# Fitting a helical minibinder to a MarR-type protein

A surface that mixes greasy and charged side chains sets a binder two tasks at once: to cover the nonpolar groups closely, and to give any polar group it takes out of water a new partner. The largely helical site studied here, on an HTH marR-type domain-containing protein from Polynucleobacter, posed this problem for a 65-residue minibinder. All structures and effects on binding were computed, and none was measured.

Target sequence: MERLAKTKQILQKSIALSAYIRFLHLIDVIDSTGGWKKLDPLEESLLNKLVLMATKQDEPILVKDLISIASIASQATLHGRVKSLERKGLINLIADQDDARKKHVYPTQLAMKRYEMLSDNFERALGSAEQAYAN

Starting binder: MTESEKAFEALRPDFEAAADDIIEESKGNQTKLVAGLFDLKMQALPVDAEKAEEFMKKVIKKAKQ

This is the structural model for those sequences.
Amino acid sequence: MERLAKTKQILQKSIALSAYIRFLHLIDVIDSTGGWKKLDPLEESLLNKLVLMATKQDEPILVKDLISIASIASQATLHGRVKSLERKGLINLIADQDDARKKHVYPTQLAMKRYEMLSDNFERALGSAEQAYAN
Amino acid sequence: MTESEKAFEALRPDFEAAADDIIEESKGNQTKLVAGLFDLKMQALPVDAEKAEEFMKKVIKKAKQ
Repeated sequence: MERLAKTKQILQKSIALSAYIRFLHLIDVIDSTGGWKKLDPLEESLLNKLVLMATKQDEPILVKDLISIASIASQATLHGRVKSLERKGLINLIADQDDARKKHVYPTQLAMKRYEMLSDNFERALGSAEQAYAN
Repeated sequence: MTESEKAFEALRPDFEAAADDIIEESKGNQTKLVAGLFDLKMQALPVDAEKAEEFMKKVIKKAKQ
């Protein structure tokens, strides 16, 4: 009969999941325990892109620029996903003061919490990867 | 029942005890909760992946109560 302590010892000496696969499990744990509704793949891609764009510039990000990645889906589909992220409380949409046809998109504090939790736990996935390669 | 399923069922009480400890010790600290649950998942998955995924769903649901 295997005990929890023996299970840990076996993991240290056997093939374990690679760092990237462990990181995928970390994302799943975070998205399952967080205070937000689960993201579909398009929503996740859009949110990641928004956060990356926000780190590159201080200017407001236009919805049209965010959805310009149309190679992964139609612009209508991506616009629907932007509205879905708004309904989930992960982004805010604010009309441009000078041109109401332009919408600015901002990540919410809830969205940024997701990335904070990923960052705070990132090295746990890497530590397990070192065990996998040592075996 | 496969051998890996038998091994998982033999370890389930230990995993459940660890999950309860993680939930109690991490109260009020979401980052600590995630860290503990991630570590638990990494211990459970090698025993039996399907059983571990089902187990983790129940633990996460319990943690959100």

The site combined the target's nonpolar L26, V29, I30, M117 and A125 with charged R22, D28, D120 and R124 and polar H25, S32, T33 and N121. The starting binder met it mainly with helix 2, while helix 3 reached the target's S32 and T33. Each candidate was made from, and compared with, the best design up to that point, called the reference.

## E53L

E53L was predicted to leave binding essentially unchanged. In helix 3, the binder's E53 had sat near the target's D28, a pairing of like charges. Leucine removed that pairing but found no lasting partner. Elsewhere, the binder's Q30 gained a hydrogen bond to target T33, while its T31 and V34 lost their packing on target D120 and M117. Either the repulsion was mild or these shifts offset its relief. The starting design remained the reference.

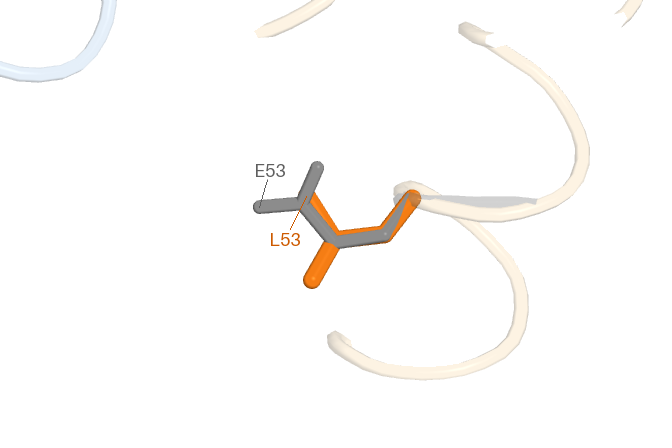
E53L, with no target residue near enough to draw; close-ups show the old side chain in gray, the new in orange and target residues in blue. These views use one predicted model apiece and draw its polar contacts as dashes; the text follows the consensus of the predictions, so the two can differ.

## F38M

F38M was computed to be strongly unfavorable. From the middle of helix 2, the binder's F38 had lain against the target's R22, H25, L26, R124 and A125. Methionine kept only L26, and the binder shifted. Although also hydrophobic, a slim, flexible chain apparently could not replace a broad ring spanning both stretches of the site.

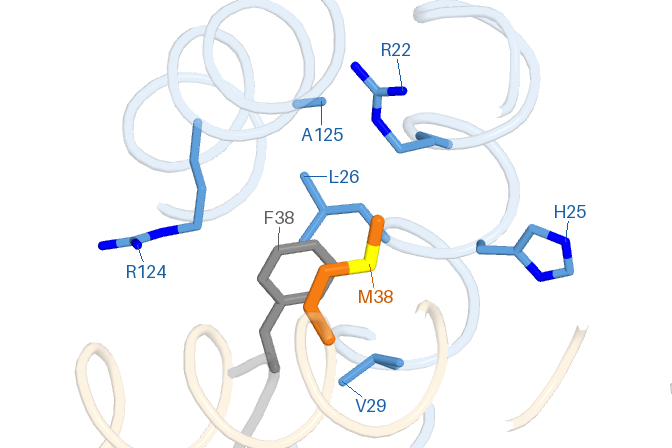
F38M among target R22, H25, L26, V29, R124 and A125.

## T31I and F38W

Together, T31I and F38W were predicted to impair binding severely. The binder's T31 had rested on target D120, and isoleucine took away its hydroxyl, while tryptophan enlarged the central ring. No reliable bound arrangement emerged, so there were no new contacts to interpret, and neither change could be blamed individually.

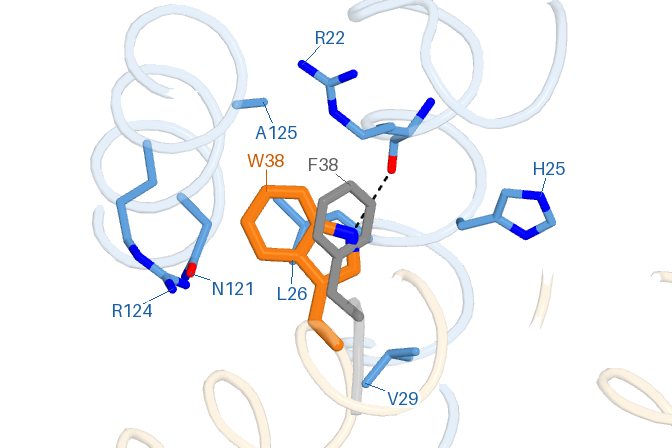
F38W with target R22, H25, L26, V29, N121, R124 and A125.

## M42V

The candidate carrying M42V was predicted to impair binding. One helical turn beyond F38, the binder's M42 had touched target R22 and H25. Valine held only R22, suggesting that it lacked the reach or shape for both. A new contact between binder P46 and target A16 came with the loss of binder T31's contact with D120.

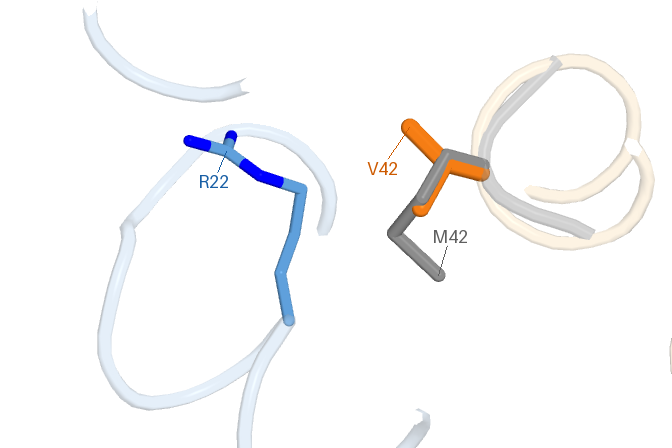
M42V beside target R22.

## A35E and Q43Y

The pair A35E and Q43Y was computed to be highly unfavorable. Both lay in helix 2, where A35 had packed against target R124 and Q43 had no regular partner. Glutamate near arginine might suggest a salt bridge, but the complex could not be modelled with confidence. Crowding at position 35 was one possibility, though the tyrosine could also have been responsible.

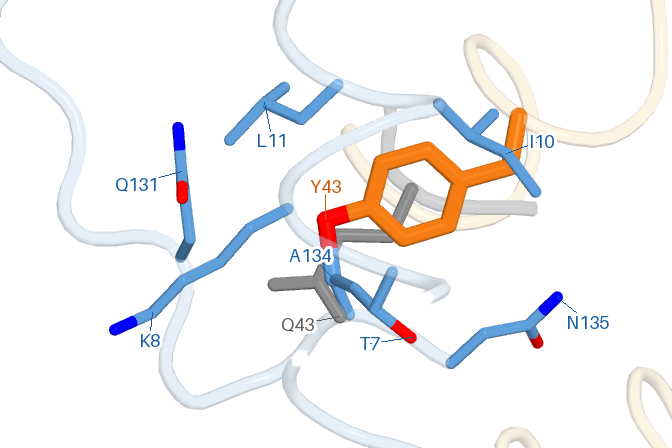
Q43Y with target T7, K8, I10, L11, Q131, A134 and N135.

## T31V and M42I

Combining T31V with M42I was predicted to impair binding. Valine resembles threonine without the hydroxyl, and it only grazed target D120 and N121, where T31 had packed on D120. Isoleucine preserved methionine's contacts with target R22 and H25. The looser fit at binder position 31 may have mattered, as may the branched shape at 42, but this candidate did not separate them.

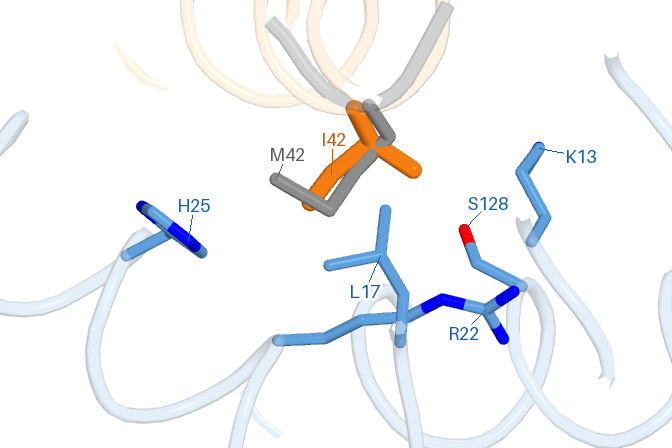
M42I near target K13, L17, R22, H25 and S128.

## F38W and D39E

F38W with D39E was computed to be very unfavorable. Tryptophan hydrogen-bonded to the backbone of target R22 and packed on R22, L26, A125 and S128, but gave up H25 and R124. The binder's D39 had formed a salt bridge with target R124, whereas the longer glutamate made no lasting contact. The binder also moved, losing its packing on target D120 and M117. Keeping aromatic character and charge had not preserved the fit.

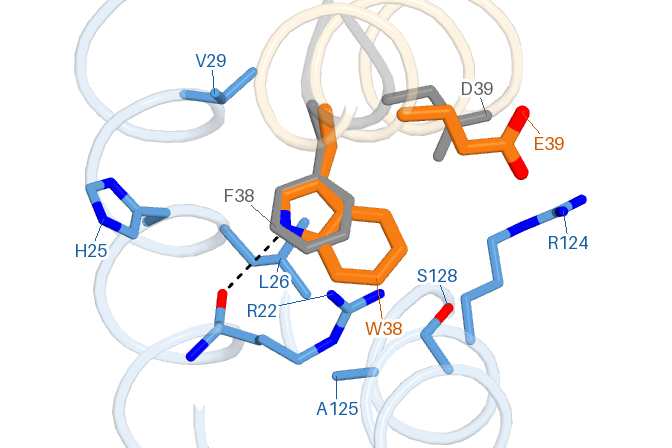
F38W and D39E with target R22, H25, L26, V29, R124, A125 and S128.

## L37P and F38W

A large impairment of binding was predicted for L37P with F38W. The binder's L37 had only brushed target V29 and T33, but proline lacks the backbone NH needed within a helix and may have distorted helix 2. No trustworthy complex was obtained. Tryptophan at 38 had now fared poorly with several partners, though never on its own.

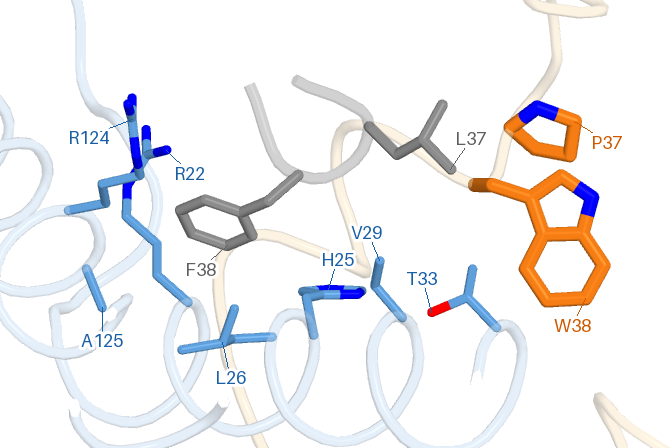
L37P and F38W, overlaid on the reference pose, with target R22, H25, L26, V29, T33, R124 and A125.

## F38P and L45V

F38P and L45V together were computed to be deeply unfavorable. Proline removed the binder's central ring and put a helix breaker in its place, while valine shortened a side chain that had rested on target H25. The binder's placement was too uncertain to read contacts from. Proline was the likelier cause, but was not isolated.

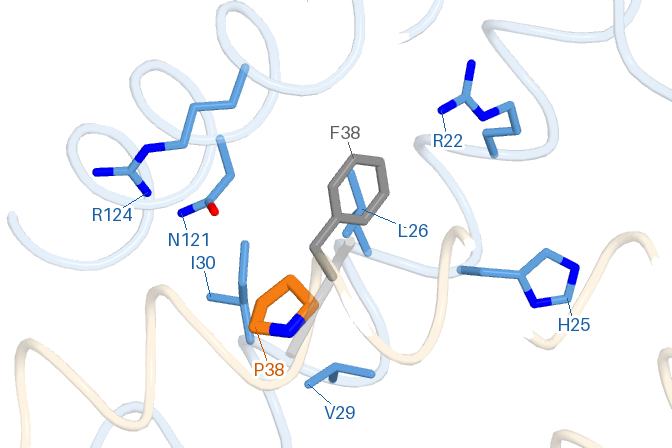
F38P with target R22, H25, L26, V29, I30, N121 and R124.

## D14I and F15V

D14I with F15V was predicted to impair binding. Neither position, both in the binder's helix 1, touched the target consistently before or after, so the contacts offered no explanation. An indirect effect on the binder's own fold was conceivable.

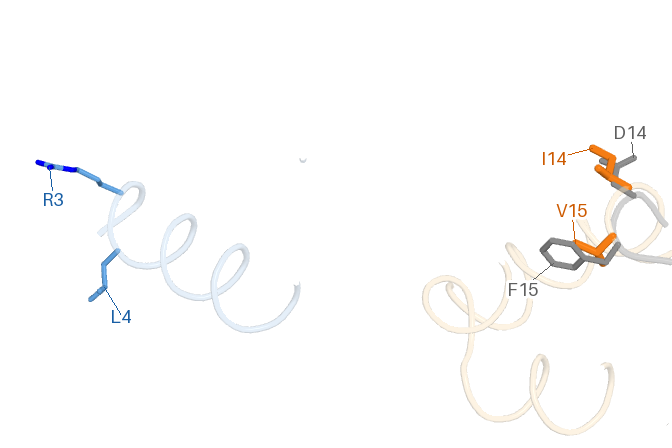
D14I and F15V with target R3 and L4.

## A35G

A35G was predicted to improve binding. Alanine had packed against target R124, while glycine made only glancing contact with R124 and N121. The gains appeared nearby: the backbone of binder T31 hydrogen-bonded to target N121, and binder L33 and V34 settled against target T33, although V34 left M117. Glycine usually costs helix stability, but removing a methyl group may have let this helix seat more closely. This candidate became the reference.

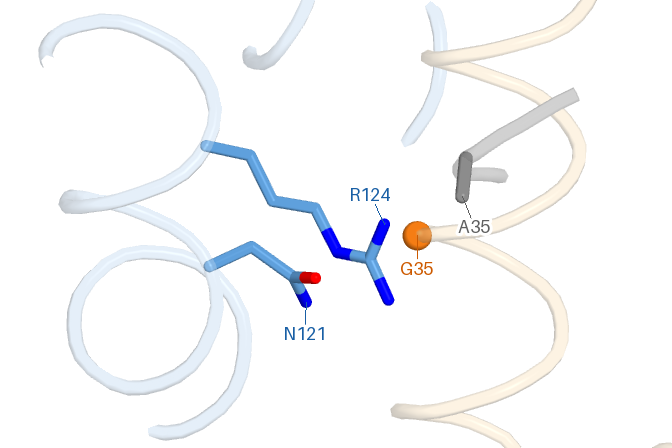
A35G beside target N121 and R124.

## G35T

G35T was computed to be sharply unfavorable. Threonine hydrogen-bonded to target N121 and packed on R124, which looked like progress locally. However, the backbone bond from binder T31 to N121 vanished, along with the packing of binder L33 and V34 on target T33. These were the very contacts gained with glycine, supporting the idea that bulk here propped the helix away. Glycine stayed.

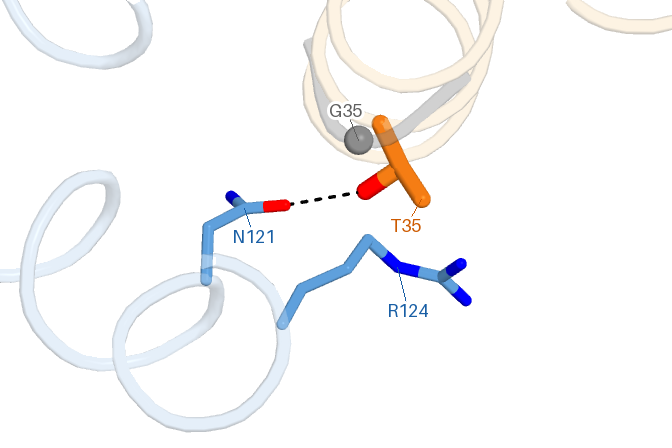
G35T beside target N121 and R124.

## L45R and I60E

The combination of L45R and I60E was predicted to impair binding. Arginine still packed on target H25, as leucine had. In helix 3, I60 had touched target S32; glutamate touched S32 and T33 but brought negative charge near target D28. The binder's K64 lost its hydrogen bond to the S32 backbone, and its L33 and V34 left T33. Repulsion was a plausible contributor, though the arginine's share was unknown.

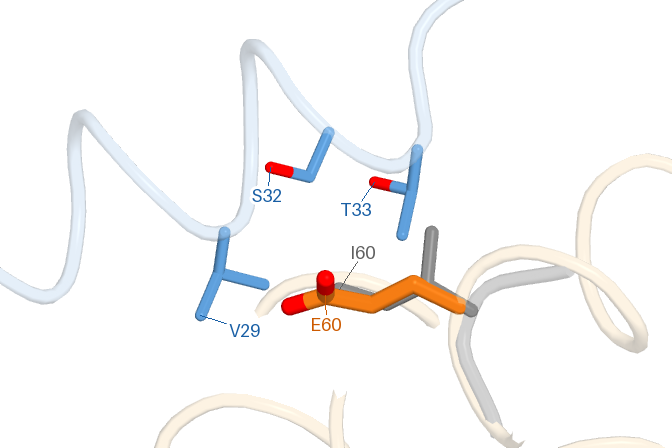
I60E with target V29, S32 and T33.

## T31N

T31N was computed to be roughly neutral. Binder T31 had packed on target D120 and bonded to N121 through its backbone; asparagine kept the packing and hydrogen-bonded to both. Binder Q30 also gained a bond to target K113, and V34 regained M117. The extra contacts brought no clear benefit, perhaps because polar groups must shed water to pair up. The reference kept T31.

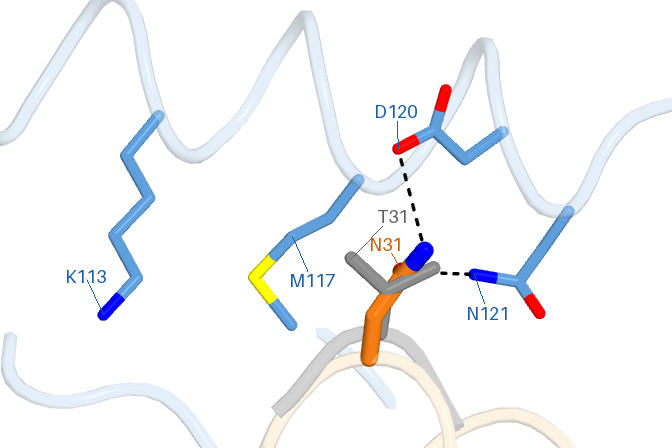
T31N with target K113, M117, D120 and N121.

## F38Q

F38Q was predicted to impair binding greatly. Glutamine hydrogen-bonded to the backbone of target R22 and L26 and packed on H25 and L26, but no longer reached R124 or A125. Binder L33 and V34 also came off target T33. As with methionine, a flexible chain seemed unable to bridge the site, and hydrogen bonds did not compensate.

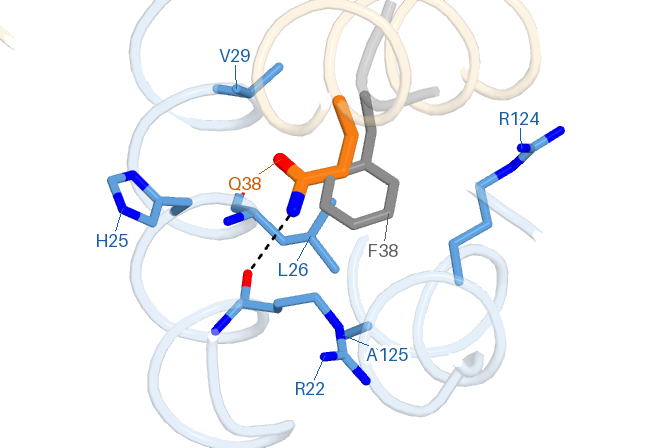
F38Q among target R22, H25, L26, V29, R124 and A125.

## Q30M and T31S

Q30M together with T31S was computed to be favorable. The binder's Q30 had hydrogen-bonded to the backbone of target T33 and touched M117; methionine instead packed on T33. Serine retained the packing on target D120 and the backbone bond to N121, and added a hydrogen bond to D120. Binder V34 recovered its contact with M117. A small hydroxyl side chain is a natural partner for aspartate, but asparagine had also bonded there without benefit, so the credit belonged to the pair. Both changes joined A35G in the new reference.

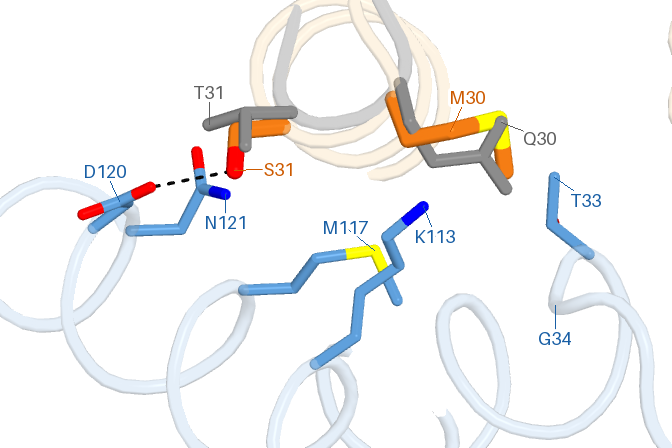
Q30M and T31S with target T33, G34, K113, M117, D120 and N121.

## S31L and L37I

S31L with L37I was predicted to impair binding substantially. Leucine still packed on target D120, but the hydrogen bonds to D120 and N121 were gone. Isoleucine at 37 packed on target V29, which L37 had only skimmed. Binder M30 moved from target T33 to M117, while binder D39 and K64 lost their packing on R124 and T33, respectively. A bulky nonpolar group in a polar spot was a reasonable suspect, although L37I could have contributed.

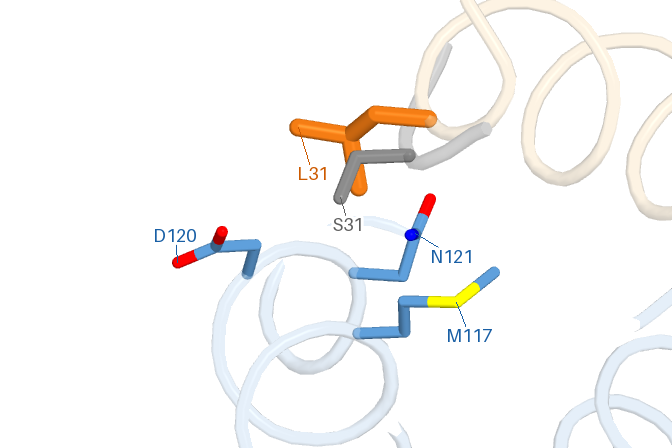
S31L with target M117, D120 and N121.

## M42D

M42D was computed to be heavily unfavorable. Aspartate formed a salt bridge with target R22 but surrendered methionine's packing on R22 and H25. The charge pair apparently could not repay the lost nonpolar contact, so the reference kept M42.

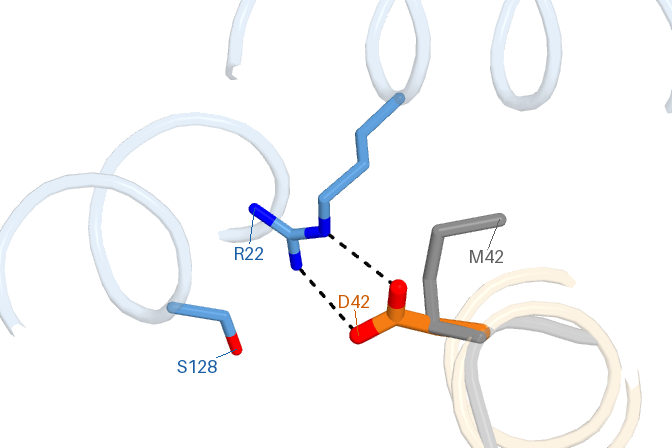
M42D with target R22 and S128.

## The final design

The best design carried Q30M, T31S and A35G. It was predicted to bind far better than the starting binder, with a confidently modelled interface.

Final binder: MTESEKAFEALRPDFEAAADDIIEESKGNMSKLVGGLFDLKMQALPVDAEKAEEFMKKVIKKAKQ

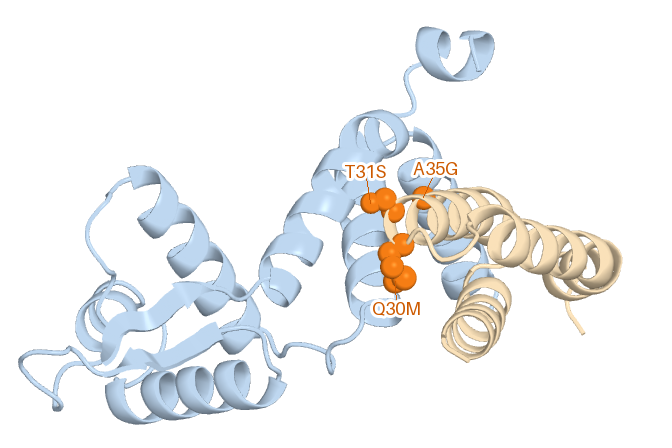
The whole final complex, with the target in pale blue, the binder in pale orange and side chains that differ from the start as orange spheres.

## What this target wanted from a binder

The predictions favored a helix centered on phenylalanine at binder position 38, spanning target R22, H25, L26, R124 and A125. Next to it, they favored methionine at 42 against R22 and H25, and glycine at 35, where leaving room seemed more valuable than adding contacts. Toward the start of the helix, the preferred pairing was methionine at 30, on target T33, with a small polar serine at 31, facing D120 and N121.

The binder's nonpolar L33, V34, L45 and I60 supplied further packing. Its D39 and K41 formed salt bridges with target R124 and D28, and its K64 bonded to the backbone of target S32. These residues were retained, but their individual worth was not established.

The predictions argued most directly against flexible replacements at binder position 38, valine or aspartate at 42, and added bulk at 35. With less certainty, since these changes came in pairs, they also disfavored tryptophan at 38, nonpolar residues at 31, proline within helix 2 and glutamate at 60. Overall, they favored side chains that let the whole helix lie snugly on the site over those that won a single hydrogen bond or salt bridge at the expense of that fit.